Side-chain swaps in a nanobody against a carbohydrate-binding protein

The target is a carbohydrate-binding family 25 protein from Eubacteriales.

Target sequence: MDIRESHPTIDMRNNYSADESAGVTVYPTPITQGEHINVIYNGLLAKSGADGIWLHYGFGPHNNWHDVKDLKMFKTGRGWEHTFQVTDPTRLNFCFKDSANNWDNNNGLNWSFEIHHGKTY

Starting nanobody, with each chain numbered sequentially: QVQLQESGGGLVQPGGSLRLSCAASGFTLSDYSNRWYRQAPGEEREFVAFISISGSYTNYADSVKGRFTISRDNGKNTLYLQMNSLKPEDTAVYFCVAQRGPFSQSWGQGTQVTVSS

Structure prediction before any mutation:
Amino acid sequence: MDIRESHPTIDMRNNYSADESAGVTVYPTPITQGEHINVIYNGLLAKSGADGIWLHYGFGPHNNWHDVKDLKMFKTGRGWEHTFQVTDPTRLNFCFKDSANNWDNNNGLNWSFEIHHGKTY
Amino acid sequence: QVQLQESGGGLVQPGGSLRLSCAASGFTLSDYSNRWYRQAPGEEREFVAFISISGSYTNYADSVKGRFTISRDNGKNTLYLQMNSLKPEDTAVYFCVAQRGPFSQSWGQGTQVTVSS
Repeated sequence: MDIRESHPTIDMRNNYSADESAGVTVYPTPITQGEHINVIYNGLLAKSGADGIWLHYGFGPHNNWHDVKDLKMFKTGRGWEHTFQVTDPTRLNFCFKDSANNWDNNNGLNWSFEIHHGKTY
Repeated sequence: QVQLQESGGGLVQPGGSLRLSCAASGFTLSDYSNRWYRQAPGEEREFVAFISISGSYTNYADSVKGRFTISRDNGKNTLYLQMNSLKPEDTAVYFCVAQRGPFSQSWGQGTQVTVSS
């Protein structure tokens, strides 16, 4: 199944979160510990013509992240994206940077998602 | 200690020009990417212009392209917004912003621009 070409305004039931003004989509939401999620970025750095974008993410309180990592994103027909596993049980927090250390931190808010604890059957 | 201070706002007639300045103190402005935002009464804050850390590329909101120019003078540690062909819809408080990382974001206090006949 190819997830490209989805029109963001036509599927209110697709279990995703989109911040259209900031150009960020996260799938799936809500986020469950242990699952893989996809982040798509089309915000200011992408619109400004960055030739490389990294997802800068960490876990914990929205104002104090731990286990901070950078993931180089892939340019696709949907924008800049990356899929990764969310293993921490707390909160996922992230923002973006480009190859020249320009940052998009959502005007200081960043992006922050609650992580639901792992499933049992 | 770390401050951004805007100046250069005022009352201007449609078609006129203003140059806004944003002086940084307590830090080096060119270590950050810089932006201008604006906010009209009762509206959400709106992006206006962006300049990269190196100054090598810029970006503008569609509503101001061709009329506004962002620039930075690193020797003066100052960001500028040259606003030409001003329209009544440009009336707003204008803010400069310096940003680096998830938590390093400084806003100026804003300068009022009023475009009215």

Nothing here comes from an assay: the structures and all effects on binding are a model's predictions.

The first candidate puts tryptophan in place of Arg100, a residue in the binder's CDR3 loop that only grazes target Trp103. The predicted verdict on binding is unfavorable. Trp100 makes a backbone hydrogen bond to target Trp103, but binder Gln99 and Gln105 lose theirs to the backbone of target Asn105 and Asn107, respectively. Those losses may outweigh the gain. The starting design remains the reference, the best design so far, on which each candidate is built.

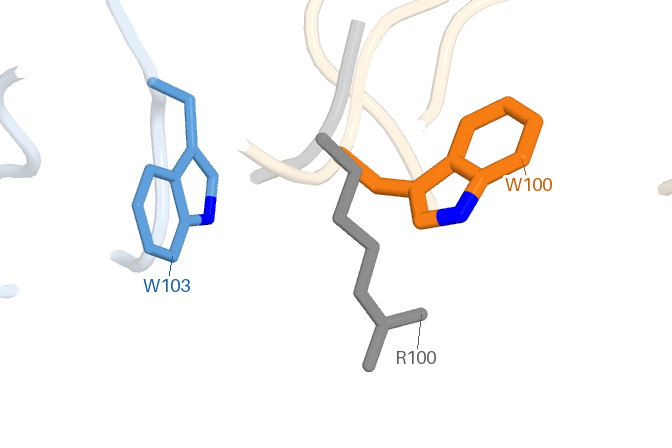
Tryptophan (orange) in place of Arg100 (gray), beside target Trp103 (blue). Throughout, dashed lines are the polar contacts of just the one model drawn; the description keeps to bonds found in a majority of the models.

The next candidate has valine in place of Ile53, phenylalanine in place of Tyr57 and leucine in place of Pro102. In CDR2, Ile53 lies against target Asn101 and Asn102, while Tyr57 touches target Ser48 and hydrogen-bonds to Asp98. In CDR3, Pro102 nestles among target His56, Trp65, Cys95 and Trp103. Predicted affinity falls steeply. No reliable bound arrangement emerges, and no single swap can be blamed.

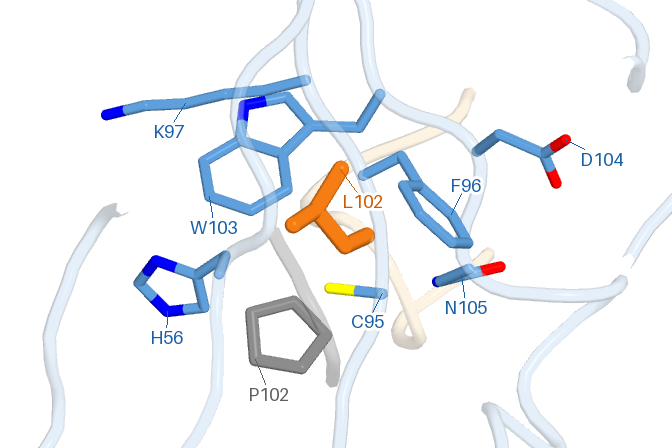
Leucine in place of Pro102, overlaid on the reference pose near target His56, Cys95 and Trp103.

Another combination puts methionine in place of Tyr57, glutamine in place of Asn59 and methionine in place of Gln105. Tyr57 meets target Ser48 and Asp98, and its CDR2 neighbor Asn59 brushes target Leu44, Lys47 and Ser48. In CDR3, Gln105 hydrogen-bonds to target Asn105, Asn107 and Gly108. Carrying these swaps, the nanobody is predicted to bind better, and it becomes the reference. Met57 keeps the contact with target Ser48, Gln59 rests on target Leu44 and bonds to the Lys47 backbone, and Met105 finds no stable partner. Binder Gln99 shifts its bond from the backbone of target Asn105 to that of Trp103. Glutamine's longer reach at 59 may help, but the gain belongs to the set.

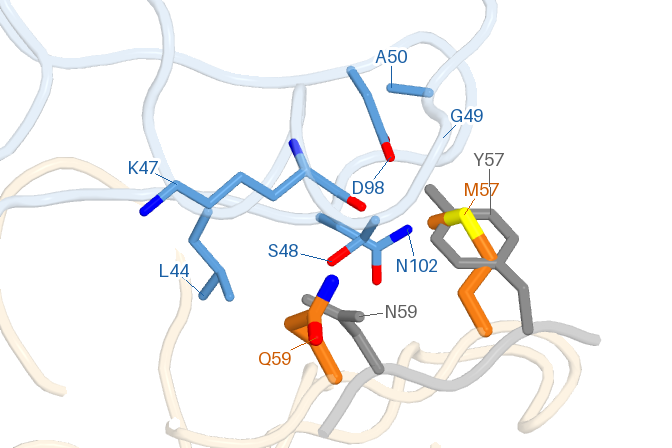
Methionine in place of Tyr57 and glutamine in place of Asn59, near target Leu44, Lys47, Ser48 and Asp98.

In CDR1, leucine goes in place of Arg35, which hydrogen-bonds to the backbone of target Trp103. Modelled binding improves, and Leu35 is carried forward. The leucine only skims target Leu44, while binder Tyr37 and Pro102 lose hydrogen bonds to target Asn107 and Asn105, respectively. The contacts do not explain the gain, though removing a partly buried charge might.

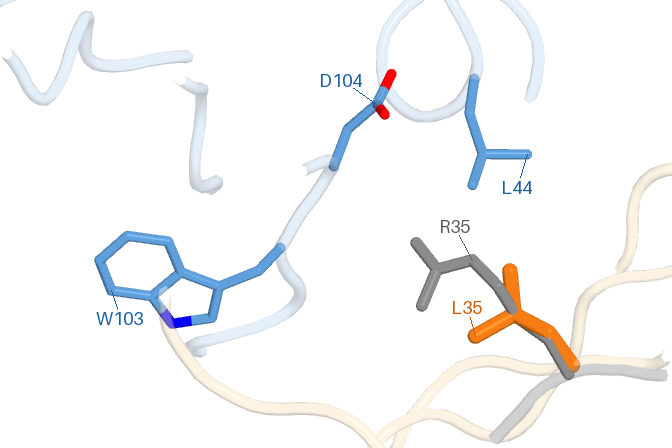
Leucine in place of Arg35, with target Leu44, Trp103 and Asp104.

Next comes tyrosine in place of Met57, restoring the original residue where methionine leans on target Ser48. The expected effect is much weaker binding. Tyrosine still touches target Ser48 but does not recover its bond to Asp98. Binder Pro102 regains its bond to target Asn105, while binder Met105 loses a contact it has picked up with target Asn107. In this setting, a flexible chain may fit better than a rigid ring.

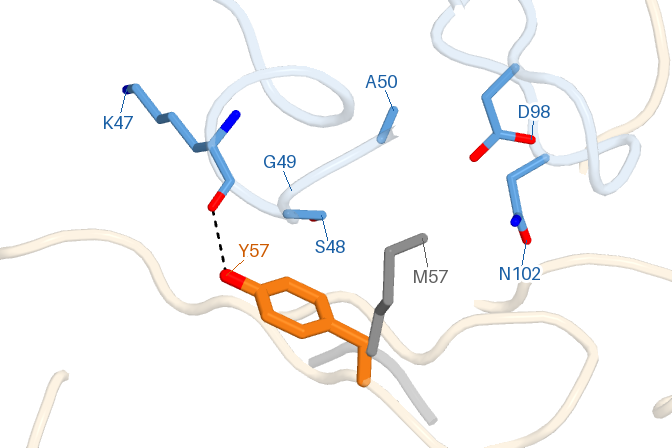
Tyrosine in place of Met57, with target Ser48, Gly49 and Asp98.

Tryptophan in place of Arg100 is now tried on the current reference, where the arginine still makes only glancing contact with target Trp103. With this swap, the reference is predicted to be outperformed, so the candidate replaces it. Trp100 again bonds through its backbone to target Trp103, and binder Ile53 and Met57 gain contacts with target Asn102 and Gly49, respectively. The bonds this swap cost earlier are already gone, which may explain the reversal. A swap's value can depend on its surroundings.

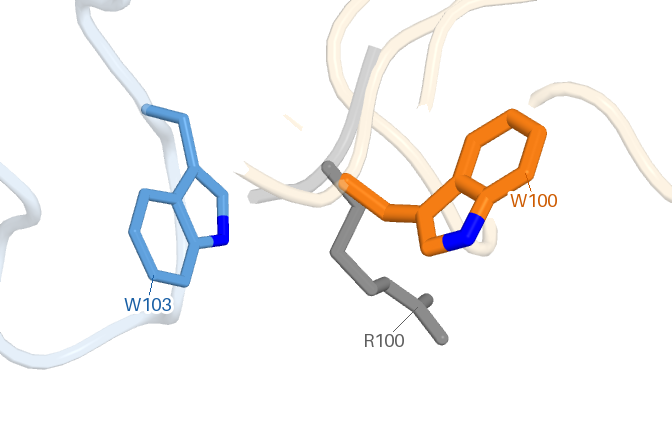
Tryptophan in place of Arg100, next to target Trp103.

The following candidate has tyrosine in place of Leu35 and aspartate in place of both Met57 and Gln59. Leu35 skims target Leu44, Met57 covers target Ser48 and Gly49, and Gln59 engages target Leu44 and Lys47. The computed verdict is strongly unfavorable, and the nanobody cannot be placed with confidence. Short, charged aspartates may suit this helical patch poorly, but the bulkier tyrosine could also be responsible.

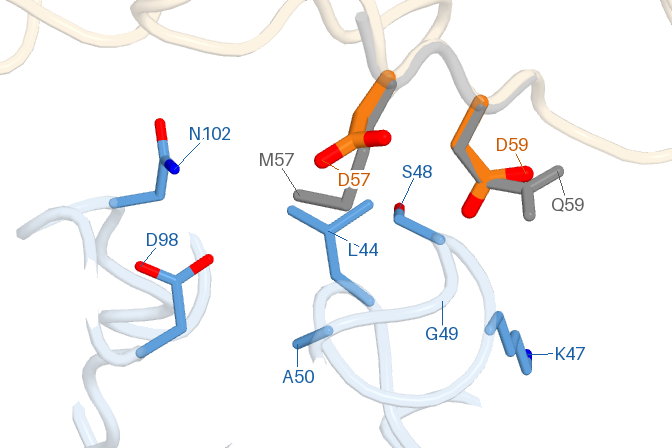
Aspartate in place of Met57 and Gln59, overlaid on the reference pose near target Leu44, Lys47, Ser48 and Gly49.

Serine then goes in place of Phe50, the CDR2 residue whose ring spans target Leu44, Ser48 and Asn102. For this variant, predicted affinity drops sharply. The model settles on no dependable complex. A small polar side chain probably leaves a gap where the ring bridges separate stretches of the target.

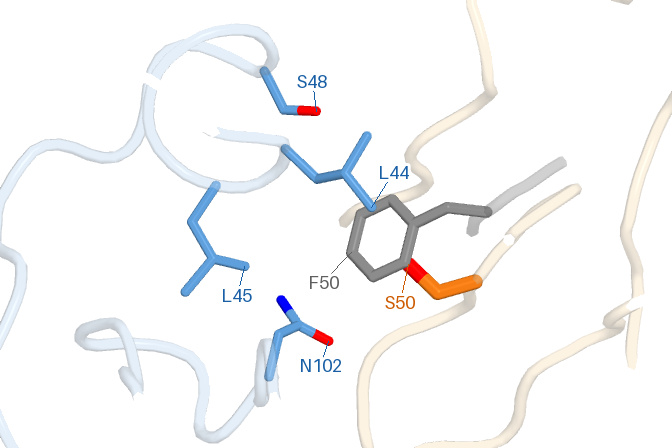
Serine in place of Phe50, with target Leu44, Leu45, Ser48 and Asn102.

Another candidate combines tyrosine in place of Met57, serine in place of Gly101 and asparagine in place of Phe103. Met57 touches target Ser48 and Gly49. In CDR3, the Gly101 backbone bonds to target Asn105, and Phe103 lies on target Asn63 and Trp65. With these swaps, the nanobody is expected to bind far worse than the reference. Its position on the target is uncertain, and the effects of the swaps cannot be separated here.

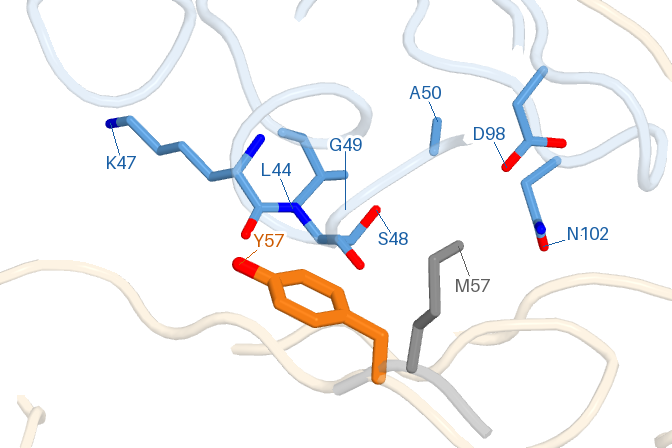
Tyrosine in place of Met57, near target Lys47, Ser48, Gly49 and Asp98.

Tyrosine in place of Gly101 adds a large side chain where the binder's backbone bonds to target Asn105. Modelled binding worsens greatly. The ring touches target His56 and Trp103 and hydrogen-bonds to the histidine, but the original backbone bond disappears. Binder Trp100 also loses its bond to target Trp103, and binder Ser33 and Phe50 part from target Asn102. The ring seems to win its own contacts by displacing others.

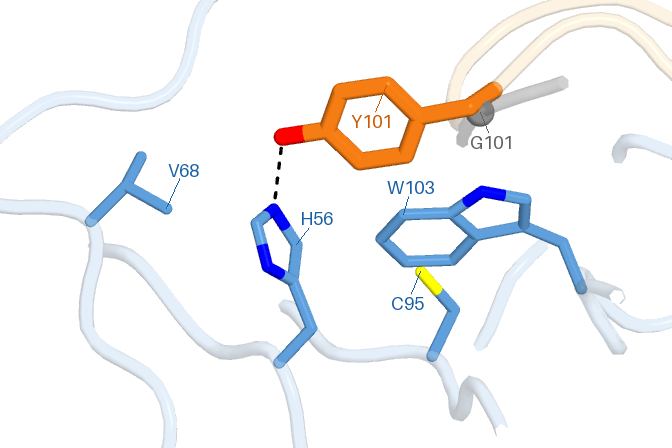
Tyrosine in place of Gly101, with target His56, Val68, Cys95 and Trp103.

One position along, asparagine goes in place of Pro102, which sits among target His56, Trp65, Cys95 and Trp103. The predicted effect is that binding gets much weaker. No trustworthy pose results. Proline probably supplies both a compact nonpolar ring for this largely aromatic pocket and a constraint on the loop's shape, and asparagine offers neither.

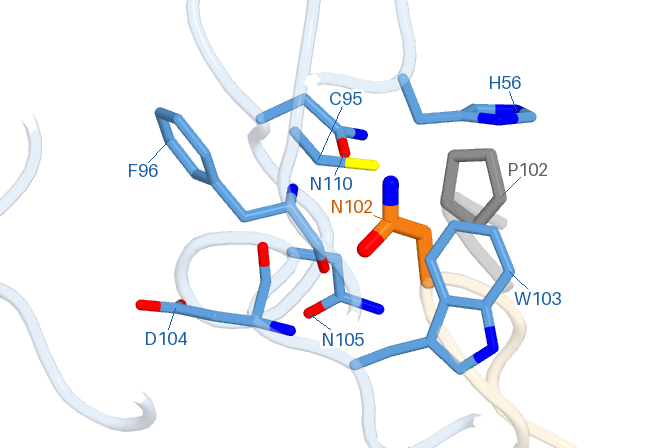
Asparagine in place of Pro102, overlaid on the reference pose near target His56, Cys95, Trp103 and Asn110.

Leucine in place of Phe103 changes the side chain resting on target Asn63 and Trp65. If this swap is made, the reference is expected to be roughly matched as a binder, so Phe103 stays. Leucine keeps the contact with target Asn63 but not with Trp65. An aromatic ring appears dispensable here, at least when another hydrophobic group takes over.

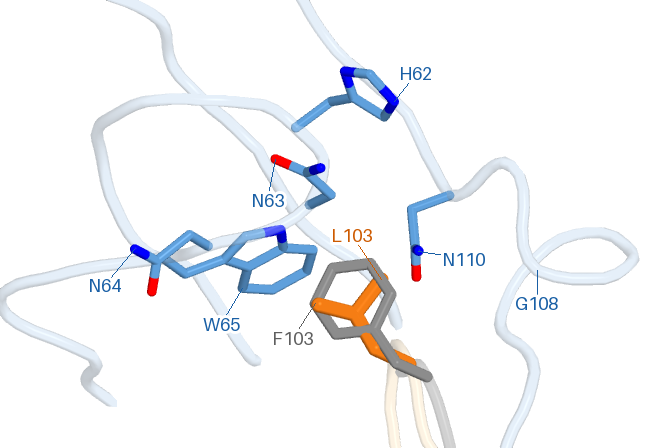
Leucine in place of Phe103, with target His62, Asn63 and Trp65.

Back in CDR2, serine goes in place of Gln59, which touches target Leu44 and Lys47 and bonds to the lysine's backbone. The modelled verdict on binding is unfavorable. Serine touches only target Ser48, and a new bond from binder Tyr37 to the backbone of target Asn107 apparently does not compensate. Serine is likely too short to reach glutamine's partners.

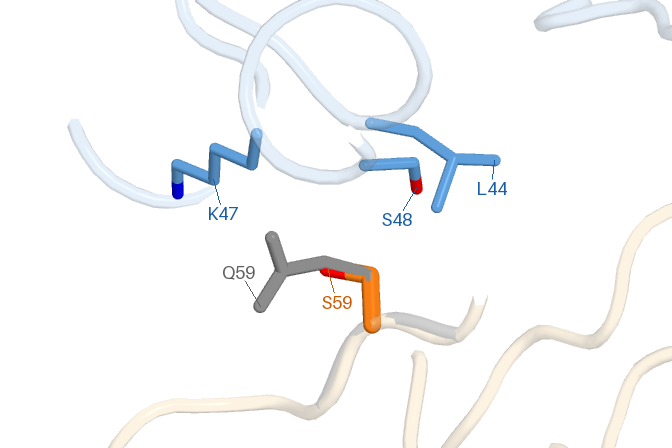
Serine in place of Gln59, with the reference overlaid on the candidate's pose near target Leu44, Lys47 and Ser48.

Serine in place of Gly101, whose backbone bonds to target Asn105, is now tried alone. Computed affinity falls far below that of the reference. Serine makes only faint contact with target Trp103 and Asn105. Binder Gln99 gains contact with target Trp103, but binder Pro102 pulls away from target His56 and Trp65. Together with the tyrosine result, this suggests that the loop needs glycine's small size or backbone freedom.

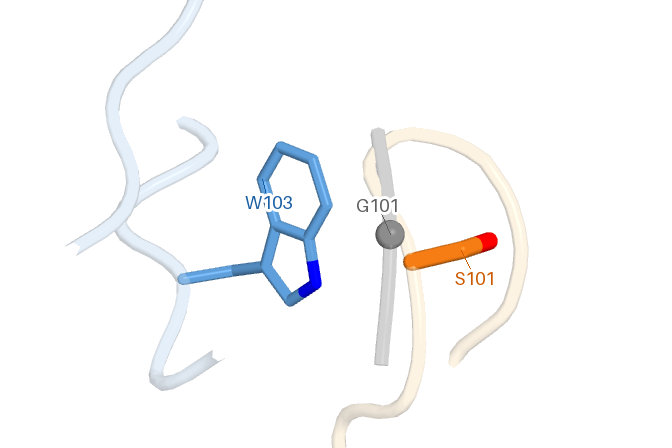
Serine in place of Gly101, beside target Trp103.

Tryptophan in place of Phe50 enlarges the ring that meets target Leu44, Ser48 and Asn102. Carrying it, the nanobody is predicted to bind worse than the reference. Tryptophan keeps those partners and adds target Leu45, but binder Ser33 loses touch with target Asn102, and binder Met57 with target Gly49. The extra bulk may prop the surfaces apart.

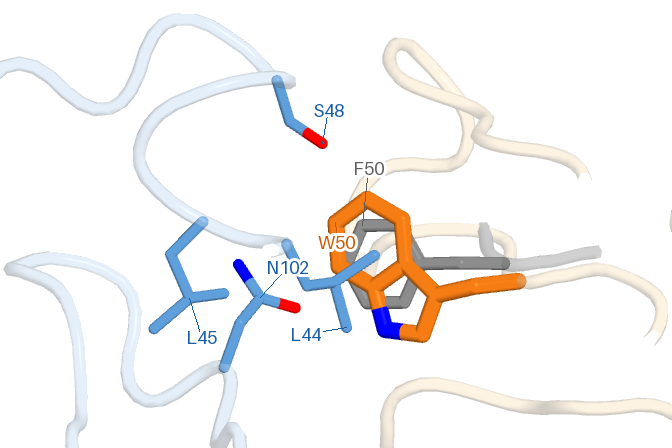
Tryptophan in place of Phe50, with target Leu44, Leu45, Ser48 and Asn102.

Aspartate in place of Phe50 brings a negative charge to the same contact with target Leu44, Ser48 and Asn102. Predicted binding worsens severely, with no convincing placement on the target. As with serine, the ring's bulk is lost, and burying a charge beside leucine probably adds to the cost.

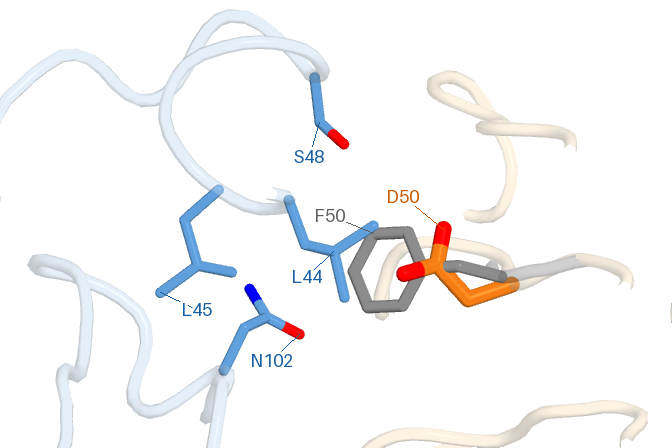
Aspartate in place of Phe50, overlaid on the reference pose near target Leu44, Ser48 and Asn102.

In CDR3, lysine goes in place of Gln99, which hydrogen-bonds to target Asn105 and the backbone of target Trp103. Binding is expected to become far weaker. The model finds no well-defined complex. Glutamine's neutral amide can both donate and accept hydrogen bonds, whereas lysine's charged tip only donates, a plausible mismatch for these partners.

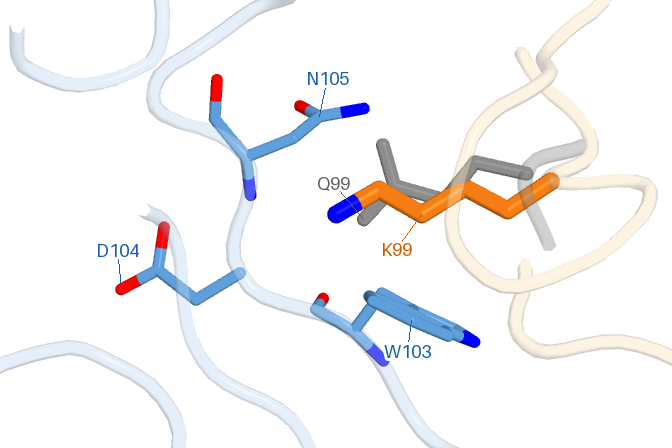
Lysine in place of Gln99, overlaid on the reference pose near target Trp103, Asp104 and Asn105.

Tyrosine in place of Phe50 adds a hydroxyl to the ring lying against target Leu44, Ser48 and Asn102. If this swap is made, the reference is predicted to be much the better binder. Tyrosine still touches target Leu44 and Ser48 but trades close packing against Asn102 for a hydrogen bond, and binder Met105 gains contact with target Asn105. These modest changes do not explain so large a loss, though the hydroxyl may be costly to bury.

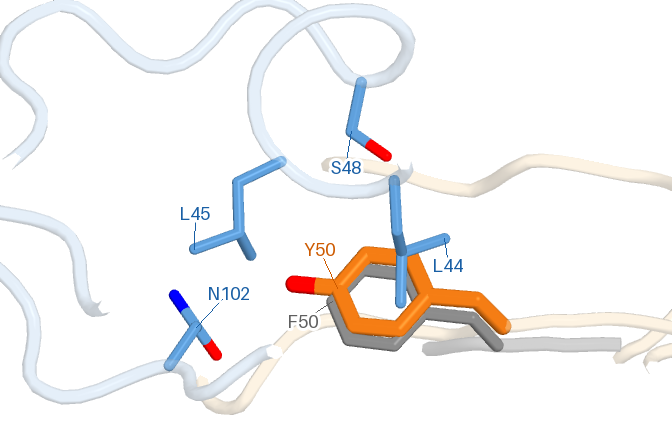
Tyrosine in place of Phe50, with target Leu44, Leu45, Ser48 and Asn102.

The best design overall carries leucine in place of Arg35, methionine in place of Tyr57, glutamine in place of Asn59, tryptophan in place of Arg100 and methionine in place of Gln105. It is predicted to bind far better than the starting nanobody, and its interface is modelled with confidence.

Final sequence: QVQLQESGGGLVQPGGSLRLSCAASGFTLSDYSNLWYRQAPGEEREFVAFISISGSMTQYADSVKGRFTISRDNGKNTLYLQMNSLKPEDTAVYFCVAQWGPFSMSWGQGTQVTVSS

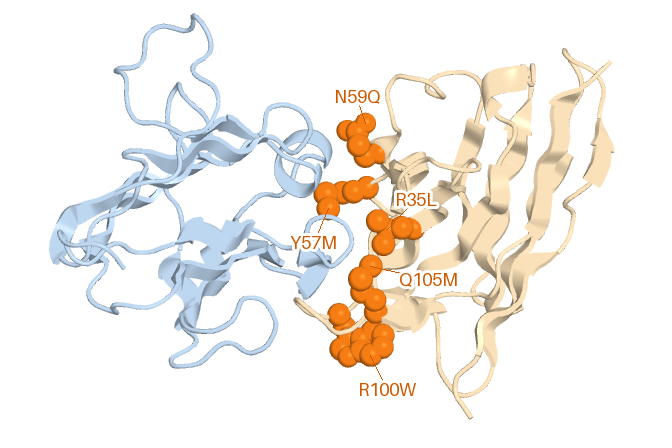
The whole final complex, with the target pale blue, the binder pale orange and the side chains that differ from the start as orange spheres.

Against this target, the predictions favor a CDR3 that runs closely along target Trp103 and Asn105. On the binder, that means a neutral amide at 99, glycine at 101 and proline at 102, seated among target His56, Trp65, Cys95 and Trp103. Binder position 103 accepts phenylalanine or leucine. Tryptophan at 100 is favored only once the other retained swaps are present, and Met105, which ends up against target Asn107 and Gly108, is never tested alone.

Around target Leu44 to Gly49, the predictions favor a binder with phenylalanine at 50, flexible methionine over tyrosine at 57, a glutamine at 59 long enough to reach the target's backbone, and leucine over arginine at 35. They argue against smaller polar, charged, larger or hydroxyl-bearing replacements at 50, lysine at 99, added side chains at 101 and loss of the proline at 102. A new contact is seldom favored when it disturbs the fit of the residues around it.